User: The target is the transcriptional regulator HosA from Alphaproteobacteria.

Target sequence: MTKQLPSTDRSLPIALLRARERVMGPIRALLSDADLTEQQWRVLRVVQESGDIDPTQISEQACLLLPSLTRILQKLEDKGLIQREKDQMDRRRQIVRITPAGEQIIDDNLEASLAVIENTRTKMGPERYEALLDLLNELNRKGD

Starting antibody Fv, with heavy (HC) and light (LC) chains each numbered sequentially: VH: EVQLVESGGGLIQPGGSLRLSCVVSGFTISKQRMSWIRQAPGKGLEWVSVIVVTGRTYYADSVKGRFTISRDSSQNTLYLQMNSLRAEDTAVYYCARQSNRLDAWGQGTLVTVSS VL: DIQMTQSPSPLSASVGDRVTITCQASQDIRYLLNWYQQKPGKAPKLLIHDADKLGAGVPSRFSGSGSGTDFTFTISSLQPEDIATYYCQQYGSYPLTFGGGTKVEIK

Predicted starting complex, target first:
Amino acid sequence: MTKQLPSTDRSLPIALLRARERVMGPIRALLSDADLTEQQWRVLRVVQESGDIDPTQISEQACLLLPSLTRILQKLEDKGLIQREKDQMDRRRQIVRITPAGEQIIDDNLEASLAVIENTRTKMGPERYEALLDLLNELNRKGD
Amino acid sequence: EVQLVESGGGLIQPGGSLRLSCVVSGFTISKQRMSWIRQAPGKGLEWVSVIVVTGRTYYADSVKGRFTISRDSSQNTLYLQMNSLRAEDTAVYYCARQSNRLDAWGQGTLVTVSS
Amino acid sequence: DIQMTQSPSPLSASVGDRVTITCQASQDIRYLLNWYQQKPGKAPKLLIHDADKLGAGVPSRFSGSGSGTDFTFTISSLQPEDIATYYCQQYGSYPLTFGGGTKVEIK
């Protein structure tokens, strides 16, 4: 008997890709108006939420390989949205911080971003939305 | 009409504490970044602190650990809690609305730290 | 922290003169520089934002230019009501910092 892969609708990797694209569509349109890519926004949000953070931590939290992250950090710094500096306590460690302009970009897009999120939450229903997040967080957790 | 009105200034001894208030009308305080700026008598302007829309706060190094910026959205009021006051904190304190620029300012309230 | 060096201070000029004030940042701040006017006993007022953009209701005799580290503020024809202290302020990094100010007086 020949083993058969699930249909693409029941393939977890493909389902995750399709779901991601559906969620990100409206957000990309918003970000295009702000002259930001999805990856730049994701990195900027991670830096904003974390405060002082190093590139290894950003790479993990933003799900980006270090070569891609290095290019994105350079772009964000060129735009004046972040700053990179050496840690005063460990000169080998680099610290990334958000700038006033970076905070402004987030502030300017906060209401519209929340509206996109709320639209998804309303269409799914609040309970199902939270259950989905719980399952995704469980899937991502390193377990025994 | 946008208005920002500071209060709570006065004379205090070194090491004391004081809380400044800034009552805002004409816009919703929680939808804007809000700052404190000070000016010592006869001196220039010094930015003190900001609270951004998400609630994160930033401080000048000279006040970090001693001053706390906060807001009350229900009263549309900005606060600056000043602890461990020093003579060099003597200044007129302004509240301001902050975007990429400080586009609306209050009249200021004087804080004097002296024995 | 980004230090802002402002010159001249003070400055005396006659009505109708062209007045120029310069501001230098200790590091590259691109165009993220604002100019404020403060009259005695009053709160500062925004004149120029983002190096060269005129604030709302600000007379066109005021202008700004520059980028990177070197910035210029100009009053094309000084008026009696322009007696004030002028401050530059960078918005490129926390903490926000101001120049030392330039007091403009009429001769």

Expert: All the structures and binding effects here come from computation, not from measurement.

User: The first step is Y to E at position 94 of the LC. Is this variant a stronger binder?

Expert: No, it is predicted to be a far weaker binder. In the starting design, LC Y94 in CDR-L3 rests against target T99 and P100. With glutamate there, the complex cannot be placed with confidence, so there are no new contacts to describe. A likely reason is that proline and the threonine methyl suit a broad aromatic ring much better than a charged carboxylate. The starting design remains the template, the best design so far and the base for the next step.

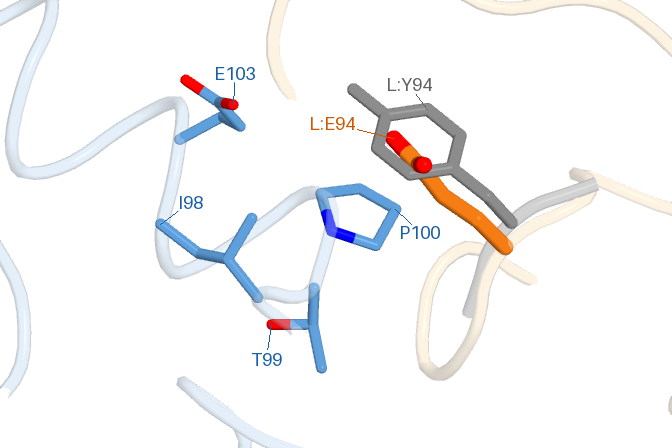
LC Y to E at position 94, laid onto the template's pose near target T99 and P100, with the old side chain gray, the new one orange and target residues blue. Dashes in these pictures mark polar contacts in a single prediction; a bond that most other predictions lack is treated as absent in the text.

User: Next come two LC substitutions, L to Y at position 32 and Y to M at position 94. Should this variant be considered a downgrade from the template?

Expert: Yes, the prediction is a large downgrade. LC L32 in CDR-L1 has no stable contact to give up, whereas LC Y94 again loses its ring, and no reliable binding geometry emerges. Methionine is hydrophobic but flexible, and may be a poor replacement for a flat surface against target T99 and P100. The new tyrosine could also be responsible, since the two arrive together. Neither is kept.

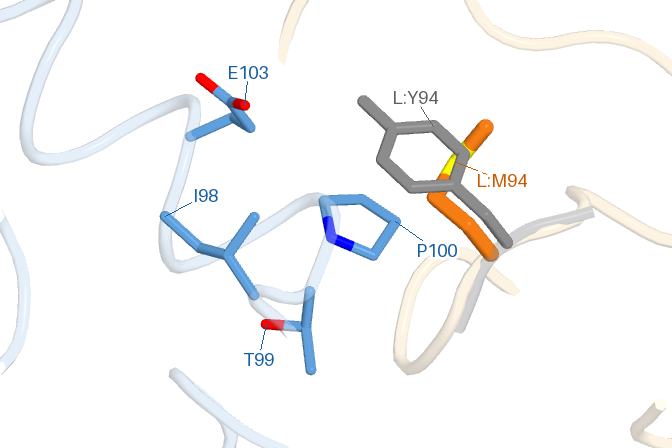
LC Y to M at position 94, laid onto the template's pose near target T99 and P100.

User: Label Y to A at position 58 of the HC as gain, loss or neutral for binding.

Expert: A predicted loss. HC Y58 in CDR-H2 both lies against target E103 and hydrogen bonds to it. Alanine has neither the ring nor the hydroxyl, and the variant's position on the target becomes uncertain. Either feature could be the one that is missed. The template keeps its tyrosine.

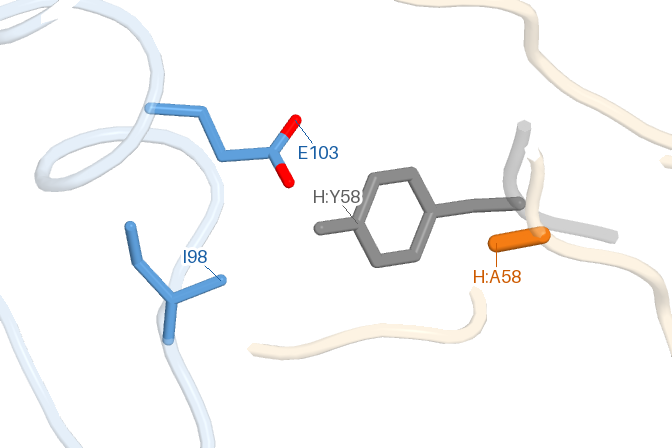
HC Y to A at position 58, with target I98 and E103.

User: Does Y to F at position 58 of the HC reduce how well the binder holds onto the target?

Expert: Yes, the computed hold is reduced. Phenylalanine retains the ring and removes only the hydroxyl, yet the complex again has no dependable arrangement. This suggests that the hydrogen bond to the carboxylate of target E103 matters, and that a ring alone is not enough. The template is unchanged.

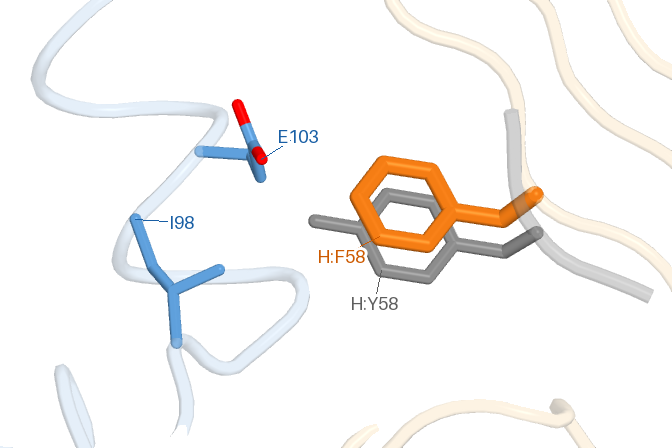
HC Y to F at position 58, with target I98 and E103.

User: Does R to N at position 56 of the HC make a stronger binder?

Expert: Yes, a far stronger one in the prediction. HC R56 in CDR-H2 leans on target Q48, hydrogen bonds to its backbone and forms a salt bridge with target E103. Asparagine keeps the backbone bond and replaces the salt bridge with a hydrogen bond, while HC V52 now settles against E103 too. The compact amide probably links the same two partners while letting the loop fit more snugly. This variant becomes the template.

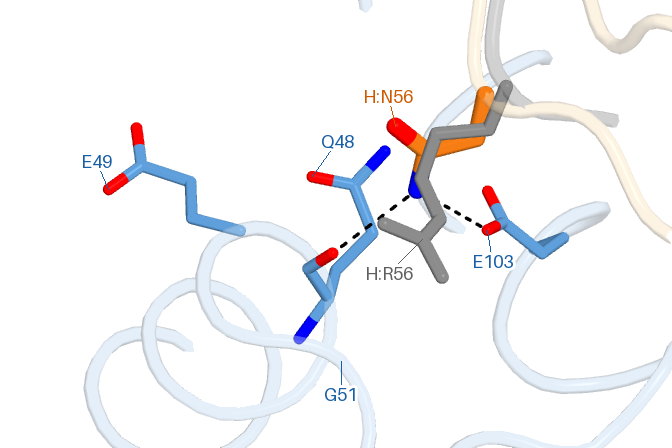
HC R to N at position 56, with target Q48, E49, G51 and E103.

User: Is R to H at position 33 of the HC a downgrade from this template?

Expert: Yes, it is modelled as a severe downgrade. HC R33 in CDR-H1 hydrogen bonds to target Q104 and the backbone of P100, forms a salt bridge with D107, and lies along Q104 and D107. Histidine only presses against target E103. Nearby, HC V53 loses its backbone hydrogen bond to target D107, and HC T54 comes away from target L110. The rigid ring may sit awkwardly here and disturb CDR-H2, so the missing arginine contacts need not be the cause. The substitution is dropped.

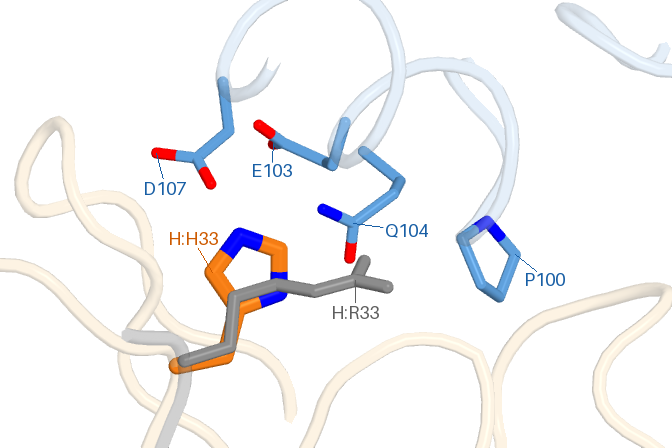
HC R to H at position 33, with target P100, E103, Q104 and D107.

User: Is V to R at position 52 of the HC a gain, a loss or neutral?

Expert: A large predicted loss. HC V52 in CDR-H2 sits against target E103, and with arginine no trustworthy complex is obtained. A positive charge near glutamate looks attractive, but HC N56 and Y58 already surround that residue, and there is probably too little room for a long side chain. Valine stays.

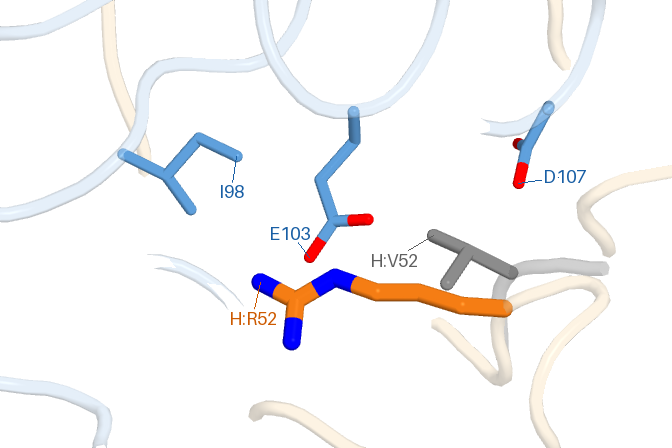
HC V to R at position 52, laid onto the template's pose near target I98, E103 and D107.

User: Does Y to T at position 91 of the LC loosen the binder's hold?

Expert: No, the predicted hold is essentially unaffected. In this template, LC Y91 in CDR-L3 only grazes target P100, and threonine does the same. Unlike LC Y94 in the same loop, this residue seems to contribute little. With no clear gain, the template keeps tyrosine.

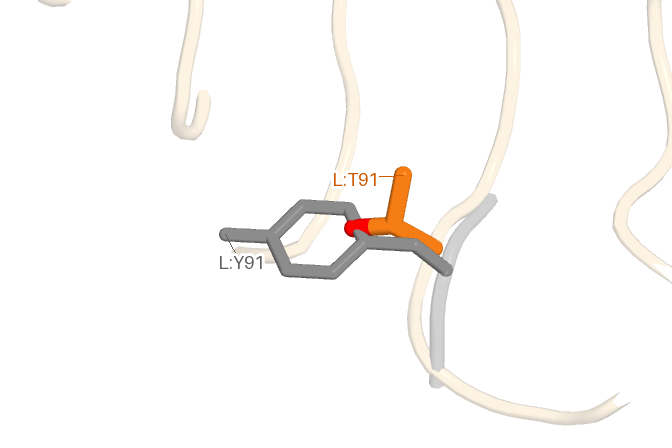
LC Y to T at position 91, with no target residue near enough to be drawn.

User: Is the variant with L to F at position 32 of the LC a stronger binder?

Expert: Yes, it is expected to be stronger. Leucine makes no lasting contact, whereas phenylalanine reaches target G80 and A101. These small residues plausibly leave a shallow surface for a flat ring to cover. LC R30 also shifts, moving its hydrogen bond from the backbone of target K79 to that of D78 and resting against K79. The earlier tyrosine at this position came with a second substitution, so its own effect remains unknown. LC F32 joins HC N56 in the template.

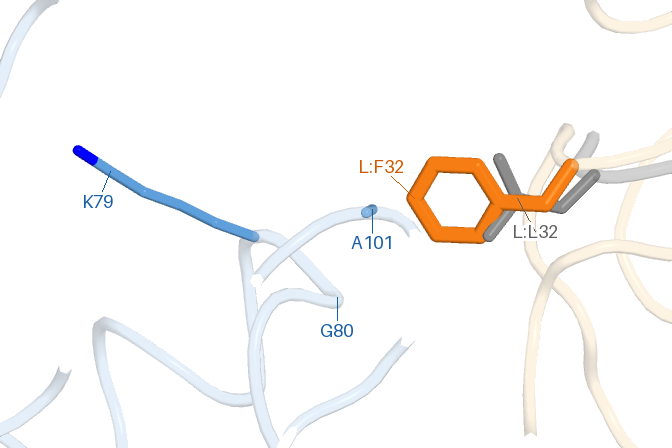
LC L to F at position 32, with target K79, G80 and A101.

User: Now take two HC substitutions, V to L at position 52 and N to R at position 56. Do they amount to a downgrade?

Expert: Yes, a predicted downgrade. HC L52 touches target E103 as valine does. HC R56 keeps the bond to the backbone of target Q48, restores the salt bridge with E103 and presses on both. HC T54 gains a backbone hydrogen bond to target D107, and LC R30 meets target G80. However, HC T54 loses its hydrogen bond to target Q48, LC S93 loses its bond to target Q83, and LC Y94 leaves target T99.

The extra bulk around E103 may nudge the whole binder out of place. That agrees with the earlier preference for asparagine, although leucine's share cannot be separated. Neither is carried forward.

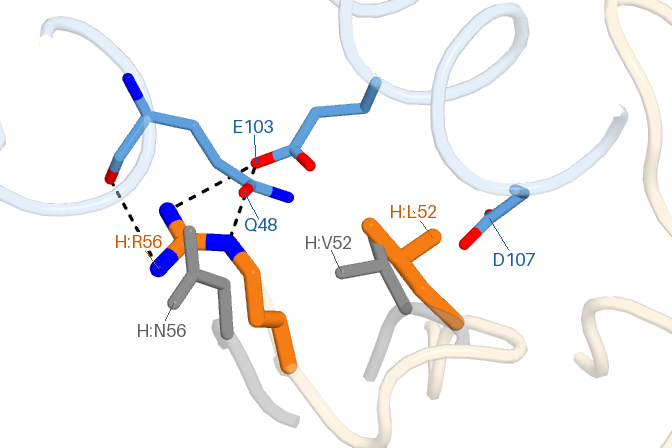
HC V to L at position 52 and N to R at position 56, with target Q48, E103 and D107.

User: How would you label R to L at position 30 of the LC: gain, loss or neutral?

Expert: Neutral, by the prediction. LC R30 in CDR-L1 bonds to the backbone of target D78 and lies against K79, while leucine just brushes D78, K79 and G80. The arginine's contacts appear dispensable, perhaps because water competes for polar groups at the edge of the interface. The template stays as it is.

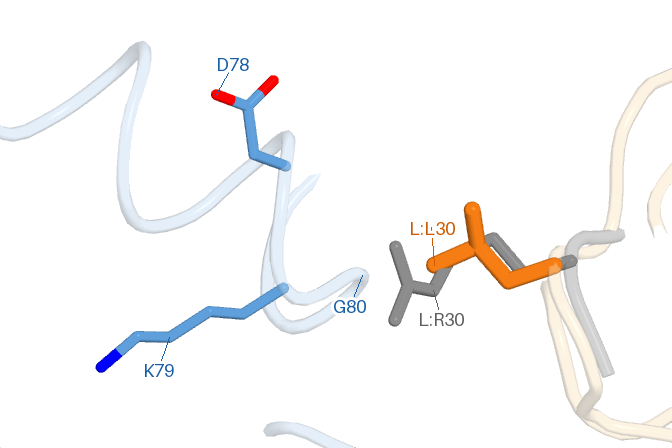
LC R to L at position 30, with target D78, K79 and G80.

User: Does S to N at position 93 of the LC reduce the hold on the target?

Expert: No, the modelled hold is about the same. LC S93 in CDR-L3 hydrogen bonds to target Q83. Asparagine rests against Q83 without that bond, and LC Y91 makes closer contact with target P100. Either the bond is worth little or the new packing offsets it. Serine is retained.

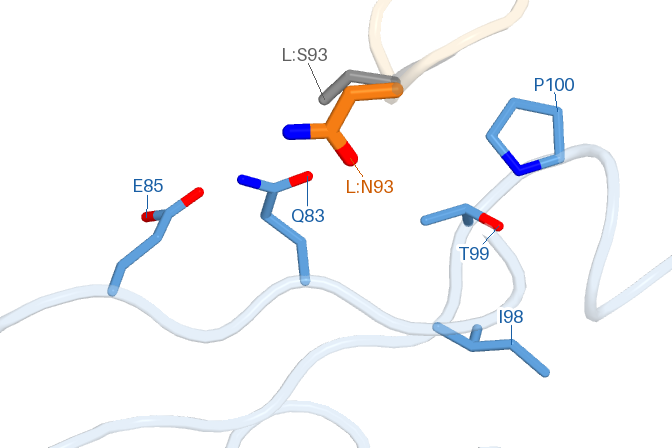
LC S to N at position 93, with target Q83 and the nearby E85, I98, T99 and P100.

User: Does N to D at position 56 of the HC give a stronger binder?

Expert: No, it is predicted to be weaker. Asparagine links the backbone of target Q48 to E103, but aspartate bonds only to Q48. It has nearly the same shape, yet lacks the amide's hydrogen bond donor and probably repels E103. Farther away, LC Y94 loses target T99, and LC R30 exchanges its contact with target K79 for one with G80 and a bond to the backbone of E77. Asparagine remains in the template.

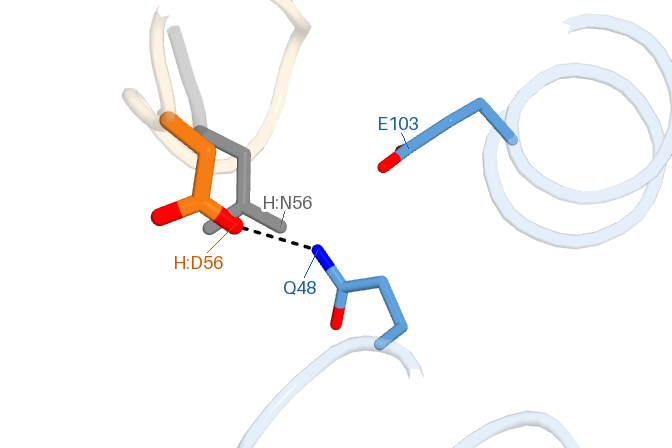
HC N to D at position 56, with target Q48 and E103.

User: Consider Q to H at position 32 together with R to A at position 33, both in the HC. Is that a downgrade from the template?

Expert: No, it is a predicted upgrade. Neither glutamine nor histidine at HC position 32 makes stable contact with the target. HC A33 gives up the arginine's bonds to target P100, Q104 and D107 and only skims D107, and HC N100 in CDR-H3 loses a backbone hydrogen bond to target Q104.

The contacts do not explain the improvement, and neither substitution can be credited alone. Alanine may avoid the awkward fit suspected for histidine at position 33, or HC H32 may help shape CDR-H1. Both enter the template.

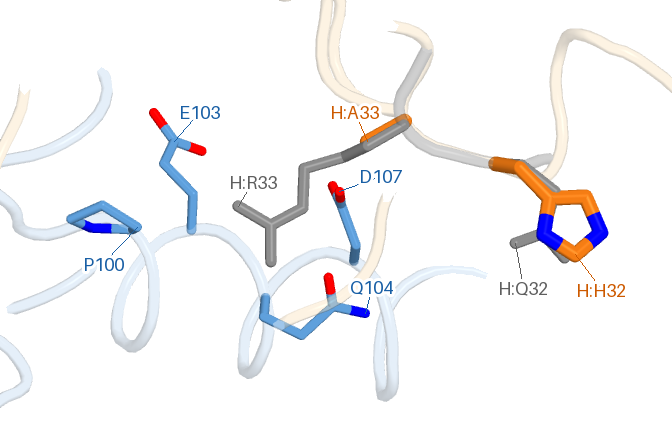
HC Q to H at position 32 and R to A at position 33, with target P100, E103, Q104 and D107.

User: Which design is best overall?

Expert: It is this last template, with HC H32, A33 and N56 and LC F32. It is predicted to bind far better than the starting design, with a confidently modelled interface.

Final sequences: VH: EVQLVESGGGLIQPGGSLRLSCVVSGFTISKHAMSWIRQAPGKGLEWVSVIVVTGNTYYADSVKGRFTISRDSSQNTLYLQMNSLRAEDTAVYYCARQSNRLDAWGQGTLVTVSS VL: DIQMTQSPSPLSASVGDRVTITCQASQDIRYFLNWYQQKPGKAPKLLIHDADKLGAGVPSRFSGSGSGTDFTFTISSLQPEDIATYYCQQYGSYPLTFGGGTKVEIK

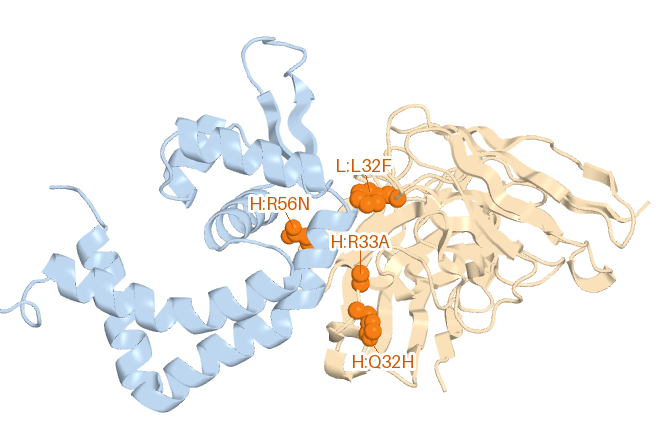
The whole final complex, with the target pale blue, the binder pale orange and side chains that differ from the start as orange spheres.

User: What does this target want from a binder?

Expert: The predictions favor compact side chains and hydrogen bond donors around target E103: a small hydrophobic valine at HC 52, a neutral amide at HC 56 that also reaches the backbone of target Q48, and tyrosine with its hydroxyl at HC 58. They also favor aromatic rings on the LC, with Y94 over target T99 and P100 and F32 over target G80 and A101.

The final model adds contacts that no step tests directly. HC V53 meets target D107, HC T54 meets Q48 and L110, HC K31 forms a salt bridge with E111, HC N100 lies against Q104, and LC L96 against P100. LC positions 30, 91 and 93 tolerate the substitutions tried, and HC 33 can be as small as alanine, at least alongside H32.

The predictions argue against arginine at HC 52, either arginine or aspartate at HC 56, histidine at HC 33, and removing the hydroxyl of HC Y58 or the ring of LC Y94. Around this target's acidic residues, a close fit appears to count for more than salt bridges.